Client: How does a small protein grip a helical surface where greasy side chains and glycines lie among charged groups? My target is the Rap1a immunity protein domain-containing protein from Pseudoxanthomonas.

Target sequence: MLAAMTVVDGACALTVADYEAQRDSADPEVRIAQGIYLLGLGNGFTYANAALATGGQRPLYCAPPKLALNEDNYRRIIDEALRKAREDGRVRDEEPVELFLLIGLSRTFPCA

Starting minibinder: SNSSAILDELEKMSDEELDALPDFIDNAIEIAGEISIKKVKKTFKKLGKSEEKTEKVIEIVKKYIEKQKKQADKVKKEIEKIKKERN

Structure prediction before any mutation:
């Protein structure tokens, strides 16, 4: 399990392939660490999105103000974005999963 | 087509969205790193994990952040190419 995370260290960022291996890992520490990272990433997107709105720019997605997403919600958003991307085109194993989360957020929470 | 899914999604975005995306990504990734590292320390301490195990996971998170910054730079270059082709 940690060896799989070490291999990611040698090659690339959190890729689609690495994300799916970690999500499916039998090691709970791997799953917990990934969940913590995804939650931090979602909070990072929330702050960056709020900064756009504060600066008078259109946000990239529009989640309800009282909705609190957890790491399982973020995993499901990523998984749906990957599923749809595979139907419509190619998902490359080396692509950064962080961008698929953003794409999924934009599809799940479109701005009017 | 042989295009990547990420590139296909970038090509669907408006000029306004593409203009905002590089700083959005940089800000989000930096904040994600700060929050994730603090949360790993707190959660692993609460779970009774050794300092050695905790530091190994923190180093992995730091490496994700650094490598994602490199991927974000590649995406920024693709954004500039798309905007140039639209003009």
């Amino acid at each position: 399990m940690l060896a799989a995370m070490t291999v990611v260290d040698g090659a690339c960022a959190l890729t689609v392939a690495d994300y799916e291996a970690q999500r499916d890992s039998a090691d709970p520490e791997v799953r917990i660490a990934q969940g913590i990272y995804l939650l931090g990433l979602g909070n990072g997107f929330t702050y960056a999105n709020a900064a756009l709105a504060t600066g008078g720019q259109r946000p990239l997605y529009c989640a309800p103000p009282k909705l609190a997403l957890n790491e399982d919600n973020y995993r499901r958003i990523i998984d749906e974005a990957l599923r749809k991307a595979r139907e419509d085109g190619r998902v490359r194993d080396e692509e950064p999963v962080e961008l698929f989360l953003l794409i999924g957020l934009s599809r799940t929470f479109p701005c009017a | 087509s042989n295009s990547s899914a990420i590139l296909d999604e970038l090509e669907k975005m408006s000029d306004e969205e593409l203009d905002a995306l590089p700083d959005f990504i940089d800000n989000a990734i930096e904040i994600a790193g700060e929050i994730s590292i603090k949360k790993v320390k707190k959660t692993f301490k609460k779970l009774g994990k050794s300092e050695e195990k905790t530091e190994k996971v923190i180093e992995i998170v730091k490496k994700y952040i650094e490598k994602q910054k490199k991927q974000a730079d590649k995406v920024k270059k693709e954004i500039e190419k798309i905007k140039k082709e639209r003009n």

Consultant: It has to match both shape and charge. All structures and binding effects here are computational predictions, with no experimental measurements behind them. Each round makes changes to the template, the best binder so far.

Client: Does Asn2Ile + Ser4Asp + Leu47Phe weaken the binder's hold?

Consultant: Yes, the predicted hold is far weaker. In the template, Asn2 hydrogen-bonds through backbone to the target's Arg92, Ser4 bonds to its Glu95, and Leu47 only grazes its Ile32. Aspartate might repel Glu95, but the variant has no reliable pose to examine.

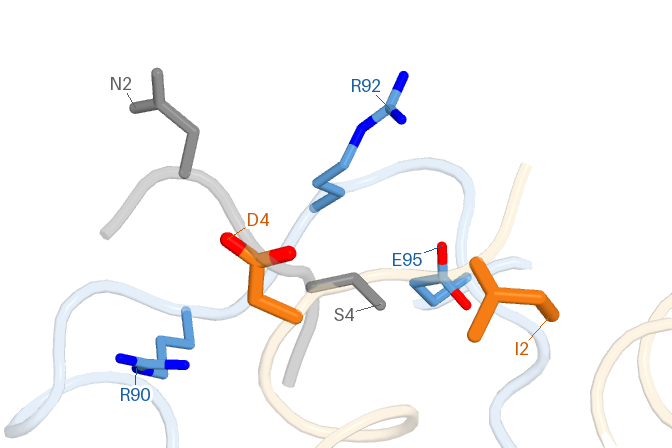
Ser4Asp and Asn2Ile near target Arg90, Arg92 and Glu95, with old side chains gray, new ones orange and target residues blue. In every panel, a dashed line is a polar contact in that particular model; the discussion ignores those that don't recur across predictions.

Client: Does Phe24Ile + Ala28Ser + Phe44Ile + Lys53Arg improve binding, or is it a liability?

Consultant: It's a major predicted liability. The template's Phe24, on its second helix, nestles among target Phe45, Ala48, Asn49, Leu52, Leu60 and Leu102, while its Ala28 lies against target Gly44 and Phe45. A smaller side chain and a hydroxyl may suit this greasy patch poorly, though no dependable pose emerges.

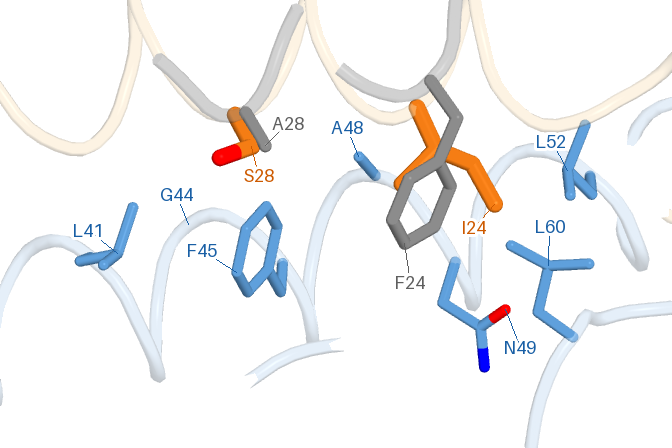
Phe24Ile and Ala28Ser with target Gly44, Phe45, Leu52 and Leu60.

Client: Does Phe24Glu + Gln68Met + Gln71Pro make the binder stickier?

Consultant: No, it's modelled as far less sticky. Glu24 loses the ring's contacts with target Phe45 and Leu102 and brings charge into a hydrophobic pocket. Pro71 still touches target Pro96 but may distort the binder's third helix. Either could be costly.

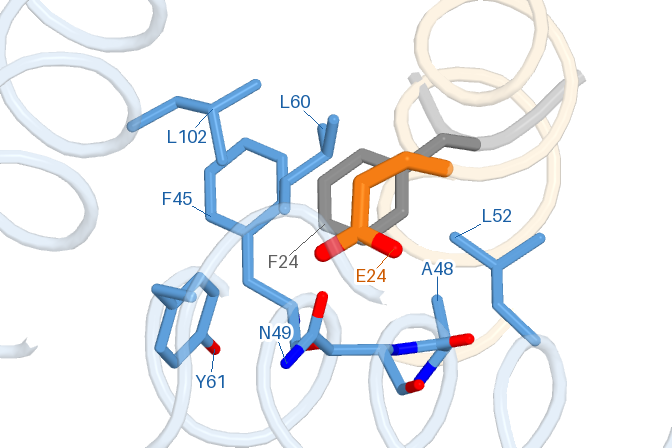
Phe24Glu with target Phe45, Leu52, Leu60 and Leu102.

Client: Does Ser4Trp + Glu9Asp + Ala32Leu + Lys39Phe make it bind better?

Consultant: No, predicted binding stays about the same, so the template stands. Leu32 adds target Tyr37 and Gly40 to its contact with Leu41, and Phe39 reaches target Leu39. Asp9 keeps the salt bridge to target Arg107, but Trp4 gives up the hydrogen bond to target Glu95. Gains and losses may cancel.

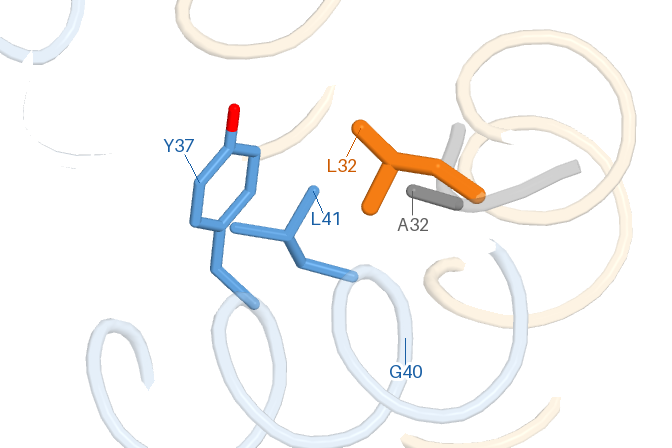
Ala32Leu with target Tyr37, Gly40 and Leu41.

Client: Is Glu16His + Ile25Val + Ile35Thr + Tyr64Trp better, worse or the same?

Consultant: Worse, by prediction. Val25 and Thr35 largely withdraw from target Leu99 and Gly40, respectively. Trp64 gains target Ala33 and Gln34 but loses Val8 and the hydrogen bond to Gln22. His16 bonds to the backbone of target Arg58. Thinner packing along the binder's second helix may outweigh the additions.

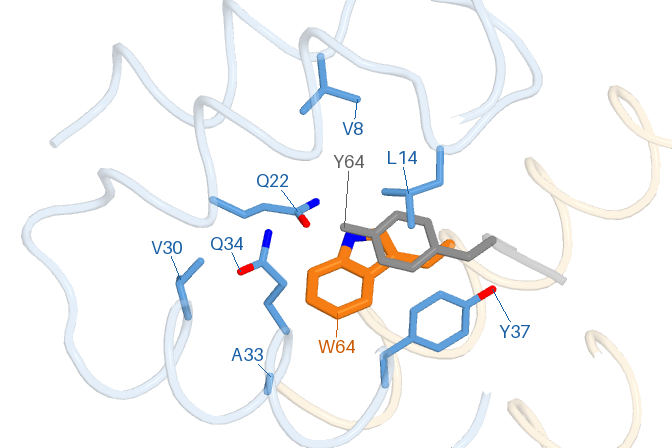
Tyr64Trp with target Val8, Gln22, Ala33, Gln34 and Tyr37.

Client: Does Ile31Val + Tyr64Trp + Lys67Glu loosen the hold?

Consultant: No, the computed hold becomes firmer, and this becomes the template. Val31 keeps target Gly44 and Tyr47. Trp64 spreads its larger ring across target Gln22, Ala33, Gln34 and Tyr37. Glu67 touches target Ala13, replacing lysine's hydrogen bonds to the backbone of Val8 and Asp9. Tryptophan appears in a loss and a gain, so its own contribution is unclear.

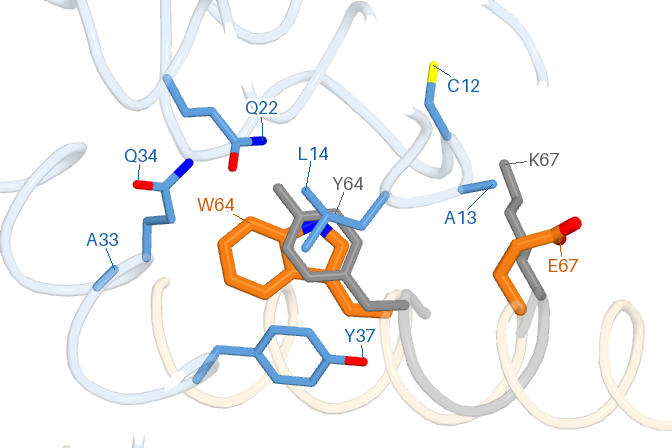
Tyr64Trp and Lys67Glu with target Ala13, Gln22, Ala33, Gln34 and Tyr37.

Client: Is Phe24Ala + Ile25Glu + Ile65Met an improvement or a liability?

Consultant: A severe liability in the prediction. Ala24 scarcely reaches the pocket that phenylalanine fills, Glu25 sits near the like charge of target Glu98, and Met65 eases off target Tyr37. Lost packing and repulsion probably compound each other.

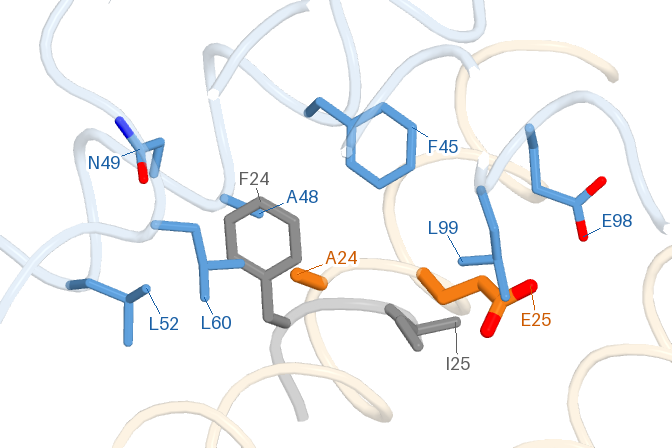
Phe24Ala and Ile25Glu with target Phe45, Leu60, Glu98 and Leu99.

Client: Does Ser36Tyr + Gln68Arg make it stickier?

Consultant: No, it's predicted to be much less sticky. Unlike the small serine, Tyr36 bonds to the backbone of target Ala11 and presses on Ile36 and Tyr37. Arg68 turns a hydrogen bond with target Glu98 into a salt bridge. These contacts don't explain the loss, though crowding might: the binder's Trp64 loses target Gln34, and its Ala5 loses target Phe100.

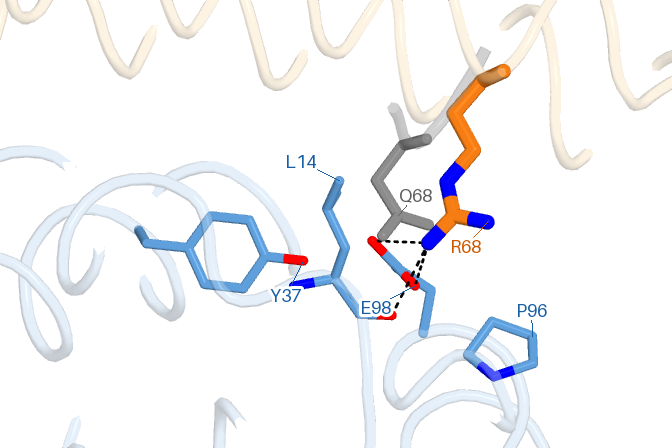
Gln68Arg with target Leu14, Pro96 and Glu98.

Client: Does Ile25Leu + Asn27Glu + Ile35Val + Lys39Glu raise binding?

Consultant: Yes, predicted binding goes up, and these changes join the template. Val35 keeps target Gly40 and Asn43, and Glu39 keeps target Ile36. Leu25 only brushes target Phe45 and Leu99, while Glu27 touches target Tyr47 more lightly than asparagine does. The contacts offer no clear reason for the gain.

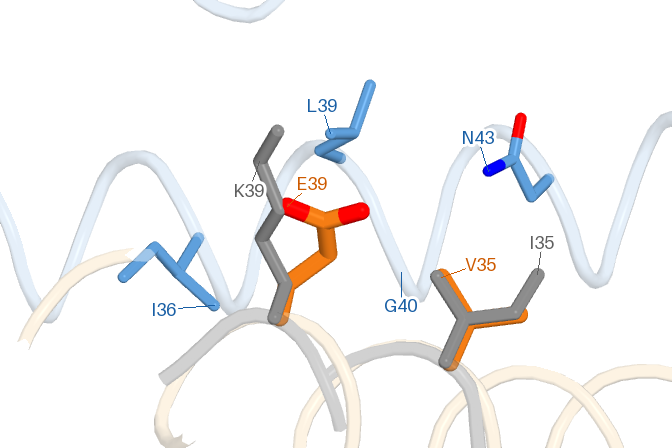
Ile35Val and Lys39Glu with target Ile36, Gly40 and Asn43.

Client: How does Phe24Ala + Lys49Met + Ile65Asp + Glu67Ala compare with the template?

Consultant: It's predicted to be worse. Ala24 leaves the pocket mostly empty, and Met49, in a binder loop, forfeits the salt bridge to target Glu29. Asp65 gains a hydrogen bond to target Tyr37 and Ala67 reaches target Cys12, apparently too little compensation.

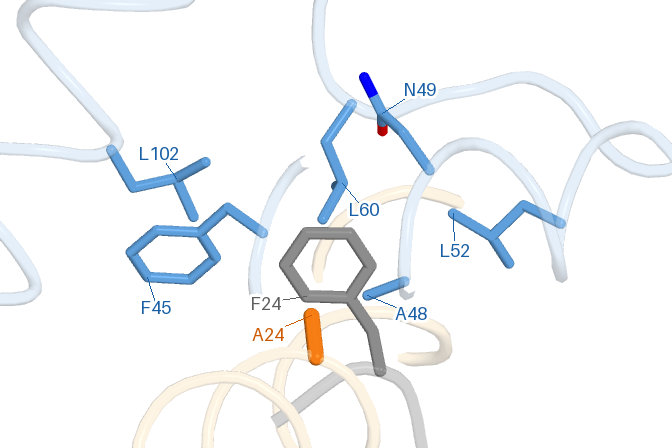
Phe24Ala with target Phe45, Ala48, Leu60 and Leu102.

Client: Does Phe24Ala + Val31Ile reduce the hold?

Consultant: Yes, the modelled hold drops sharply. Ile31 restores the starting residue and touches the same target Gly44 and Tyr47 as valine. Ala24 retains only faint contact with target Ala48 and Leu60, so the missing ring is the likelier cause.

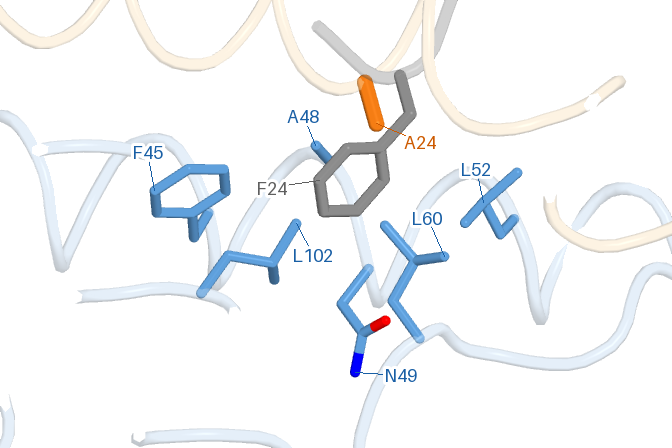
Phe24Ala with target Ala48, Leu52, Leu60 and Leu102.

Client: Does Ala5Ser + Phe24Ala + Glu27Asn + Trp64Asp help or hurt?

Consultant: It hurts predicted binding badly, leaving no trustworthy pose. Besides the pocket ring, it removes the tryptophan covering target Gln22 and Tyr37, and puts a hydroxyl where the binder's Ala5 meets target Phe100. Losing so much nonpolar surface is a plausible cause.

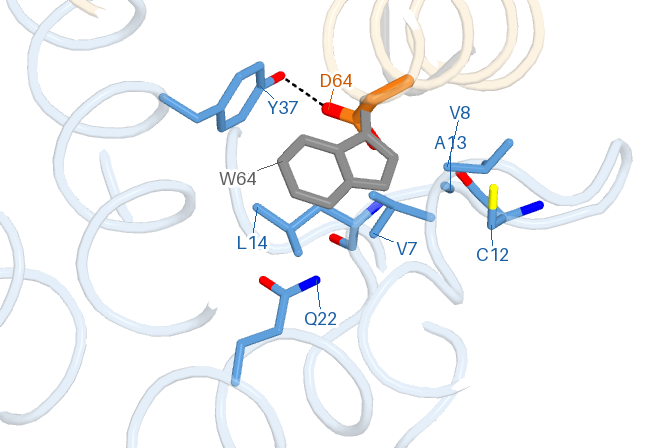
Trp64Asp with target Leu14, Gln22 and Tyr37.

Client: Is Leu21Phe + Glu27Lys + Glu67Ile + Val75Leu any stickier?

Consultant: No, it's computed to be about equally sticky, and the template stays. Phe21 packs more closely on target Leu60 and Leu102, Lys27 on target Tyr47, and Leu75 on target Leu99. Ile67 keeps target Ala13, but the binder's Glu17 loses target Leu60. The added packing brings no evident net benefit.

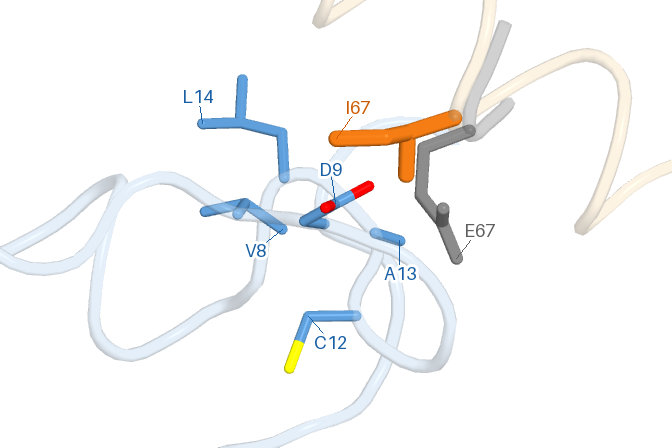
Glu67Ile with target Cys12, Ala13 and Leu14.

Client: Does Ala5Phe + Glu9Arg + Gln68Arg bind better?

Consultant: No, it's expected to bind worse. On the binder's first helix, Phe5 adds contacts with target Ala85 and Ile103, but Arg9 loses the salt bridge to target Arg107, which it may repel. Arg68 again pairs with target Glu98, and again belongs to a variant predicted to be weaker.

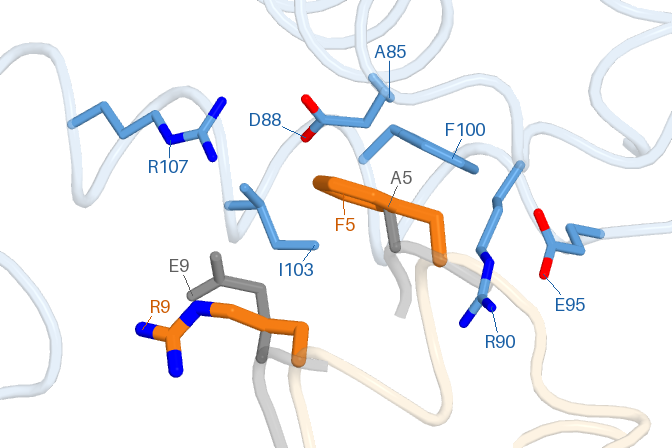
Ala5Phe and Glu9Arg with target Ala85, Phe100, Ile103 and Arg107.

Client: Is Phe24Tyr + Val31Trp + Val35Leu better, worse or the same?

Consultant: Far worse, in the prediction. Tyr24 keeps the pocket contacts and adds a hydrogen bond to the backbone of target Phe45. Trp31 stays on target Gly44, but Leu35 leaves target Gly40 and the binder's Ala28 loses target Gly44. Glycines let helices approach closely, so bulk here may wedge them apart. Burying tyrosine's hydroxyl could also cost something.

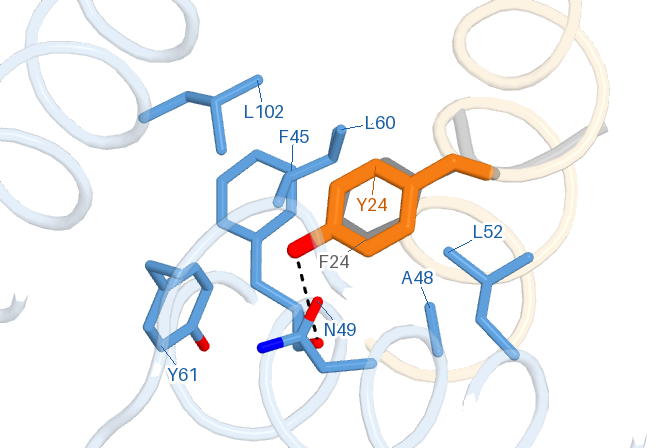
Phe24Tyr with target Phe45, Leu52, Leu60 and Leu102.

Client: Does Gln68Ala + Gln71Asn weaken the hold?

Consultant: No, the predicted hold tightens, and both changes enter the template. Ala68 still touches target Glu98, while the hydrogen bond to that residue passes to Asn71, which also keeps target Pro96. The binder's Ala32 now meets target Gly40, suggesting that shorter side chains allow a closer fit.

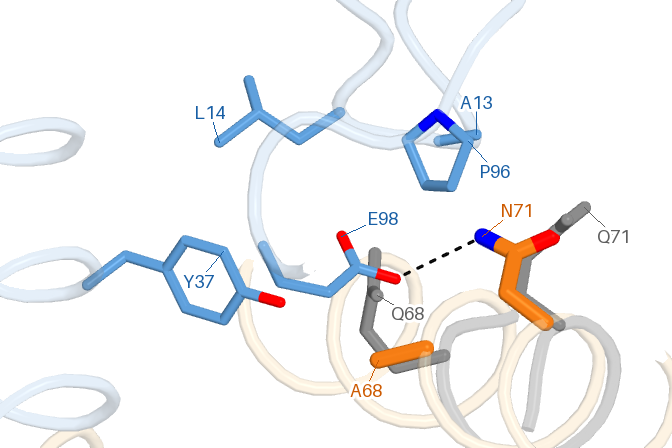
Gln68Ala and Gln71Asn with target Pro96 and Glu98.

Client: Is Ala32Leu + Glu67Tyr a benefit or a liability?

Consultant: Neither, it's predicted to be roughly neutral. Leu32 adds target Tyr37, but the binder's Ile65 loses that same contact and its Ala68 loses target Glu98. Tyr67 touches target Ala13 as glutamate does. The extra bulk seems merely to redistribute packing.

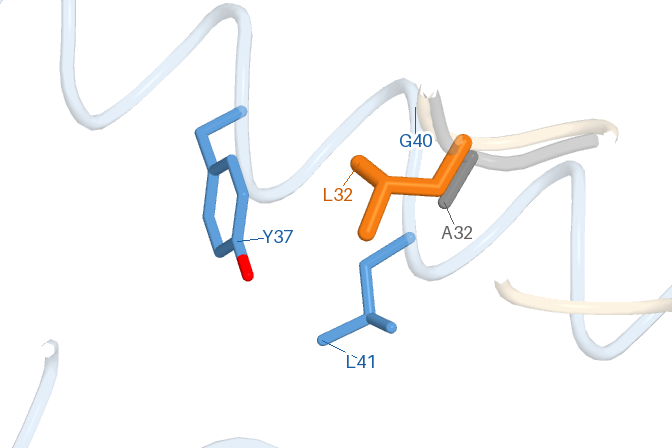
Ala32Leu with target Tyr37, Gly40 and Leu41.

Client: Which design comes out best overall?

Consultant: The one carrying Ile25Leu + Asn27Glu + Ile31Val + Ile35Val + Lys39Glu + Tyr64Trp + Lys67Glu + Gln68Ala + Gln71Asn. It's predicted to bind far better than the start, with a confidently modelled interface.

Final sequence: SNSSAILDELEKMSDEELDALPDFLDEAIEVAGEVSIKEVKKTFKKLGKSEEKTEKVIEIVKKWIEEAKKNADKVKKEIEKIKKERN

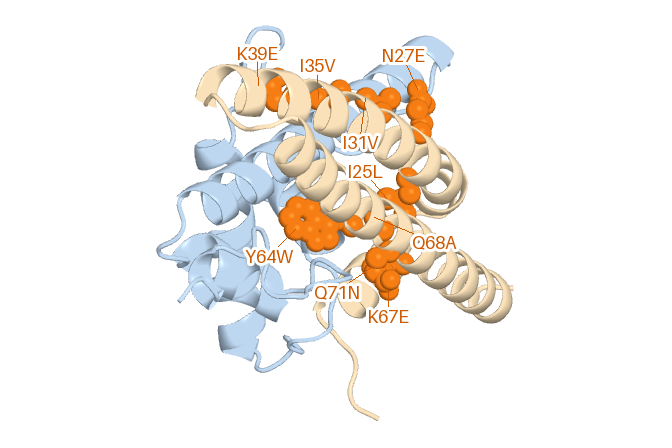
The final complex, with the target pale blue, the binder pale orange and side chains that differ from the start as orange spheres.

Client: What does this target want from a binder?

Consultant: The predictions most consistently favor phenylalanine at binder position 24, filling the pocket around target Phe45, Leu52, Leu60 and Leu102. Every variant replacing it fares worse, although always alongside other changes. They also favor compact nonpolar residues at binder positions 28, 31, 32 and 35, along the target helix bearing Gly40 and Gly44, with leucine tolerated at 32. A large aromatic at binder position 64 covers target Tyr37, and the short Ala68 and Asn71 pair suits target Glu98.

At the edges, the favored design keeps Ala5 and Ile6 against target Phe100, Ser4 bonded to target Glu95, Glu9 opposite target Arg107, and Lys49 and Lys53 opposite target Glu29. The predictions argue against emptying or charging the pocket, placing like charges together, and crowding binder positions 31, 35, 36 and 68. Extra contacts alone are no guarantee of better predicted binding.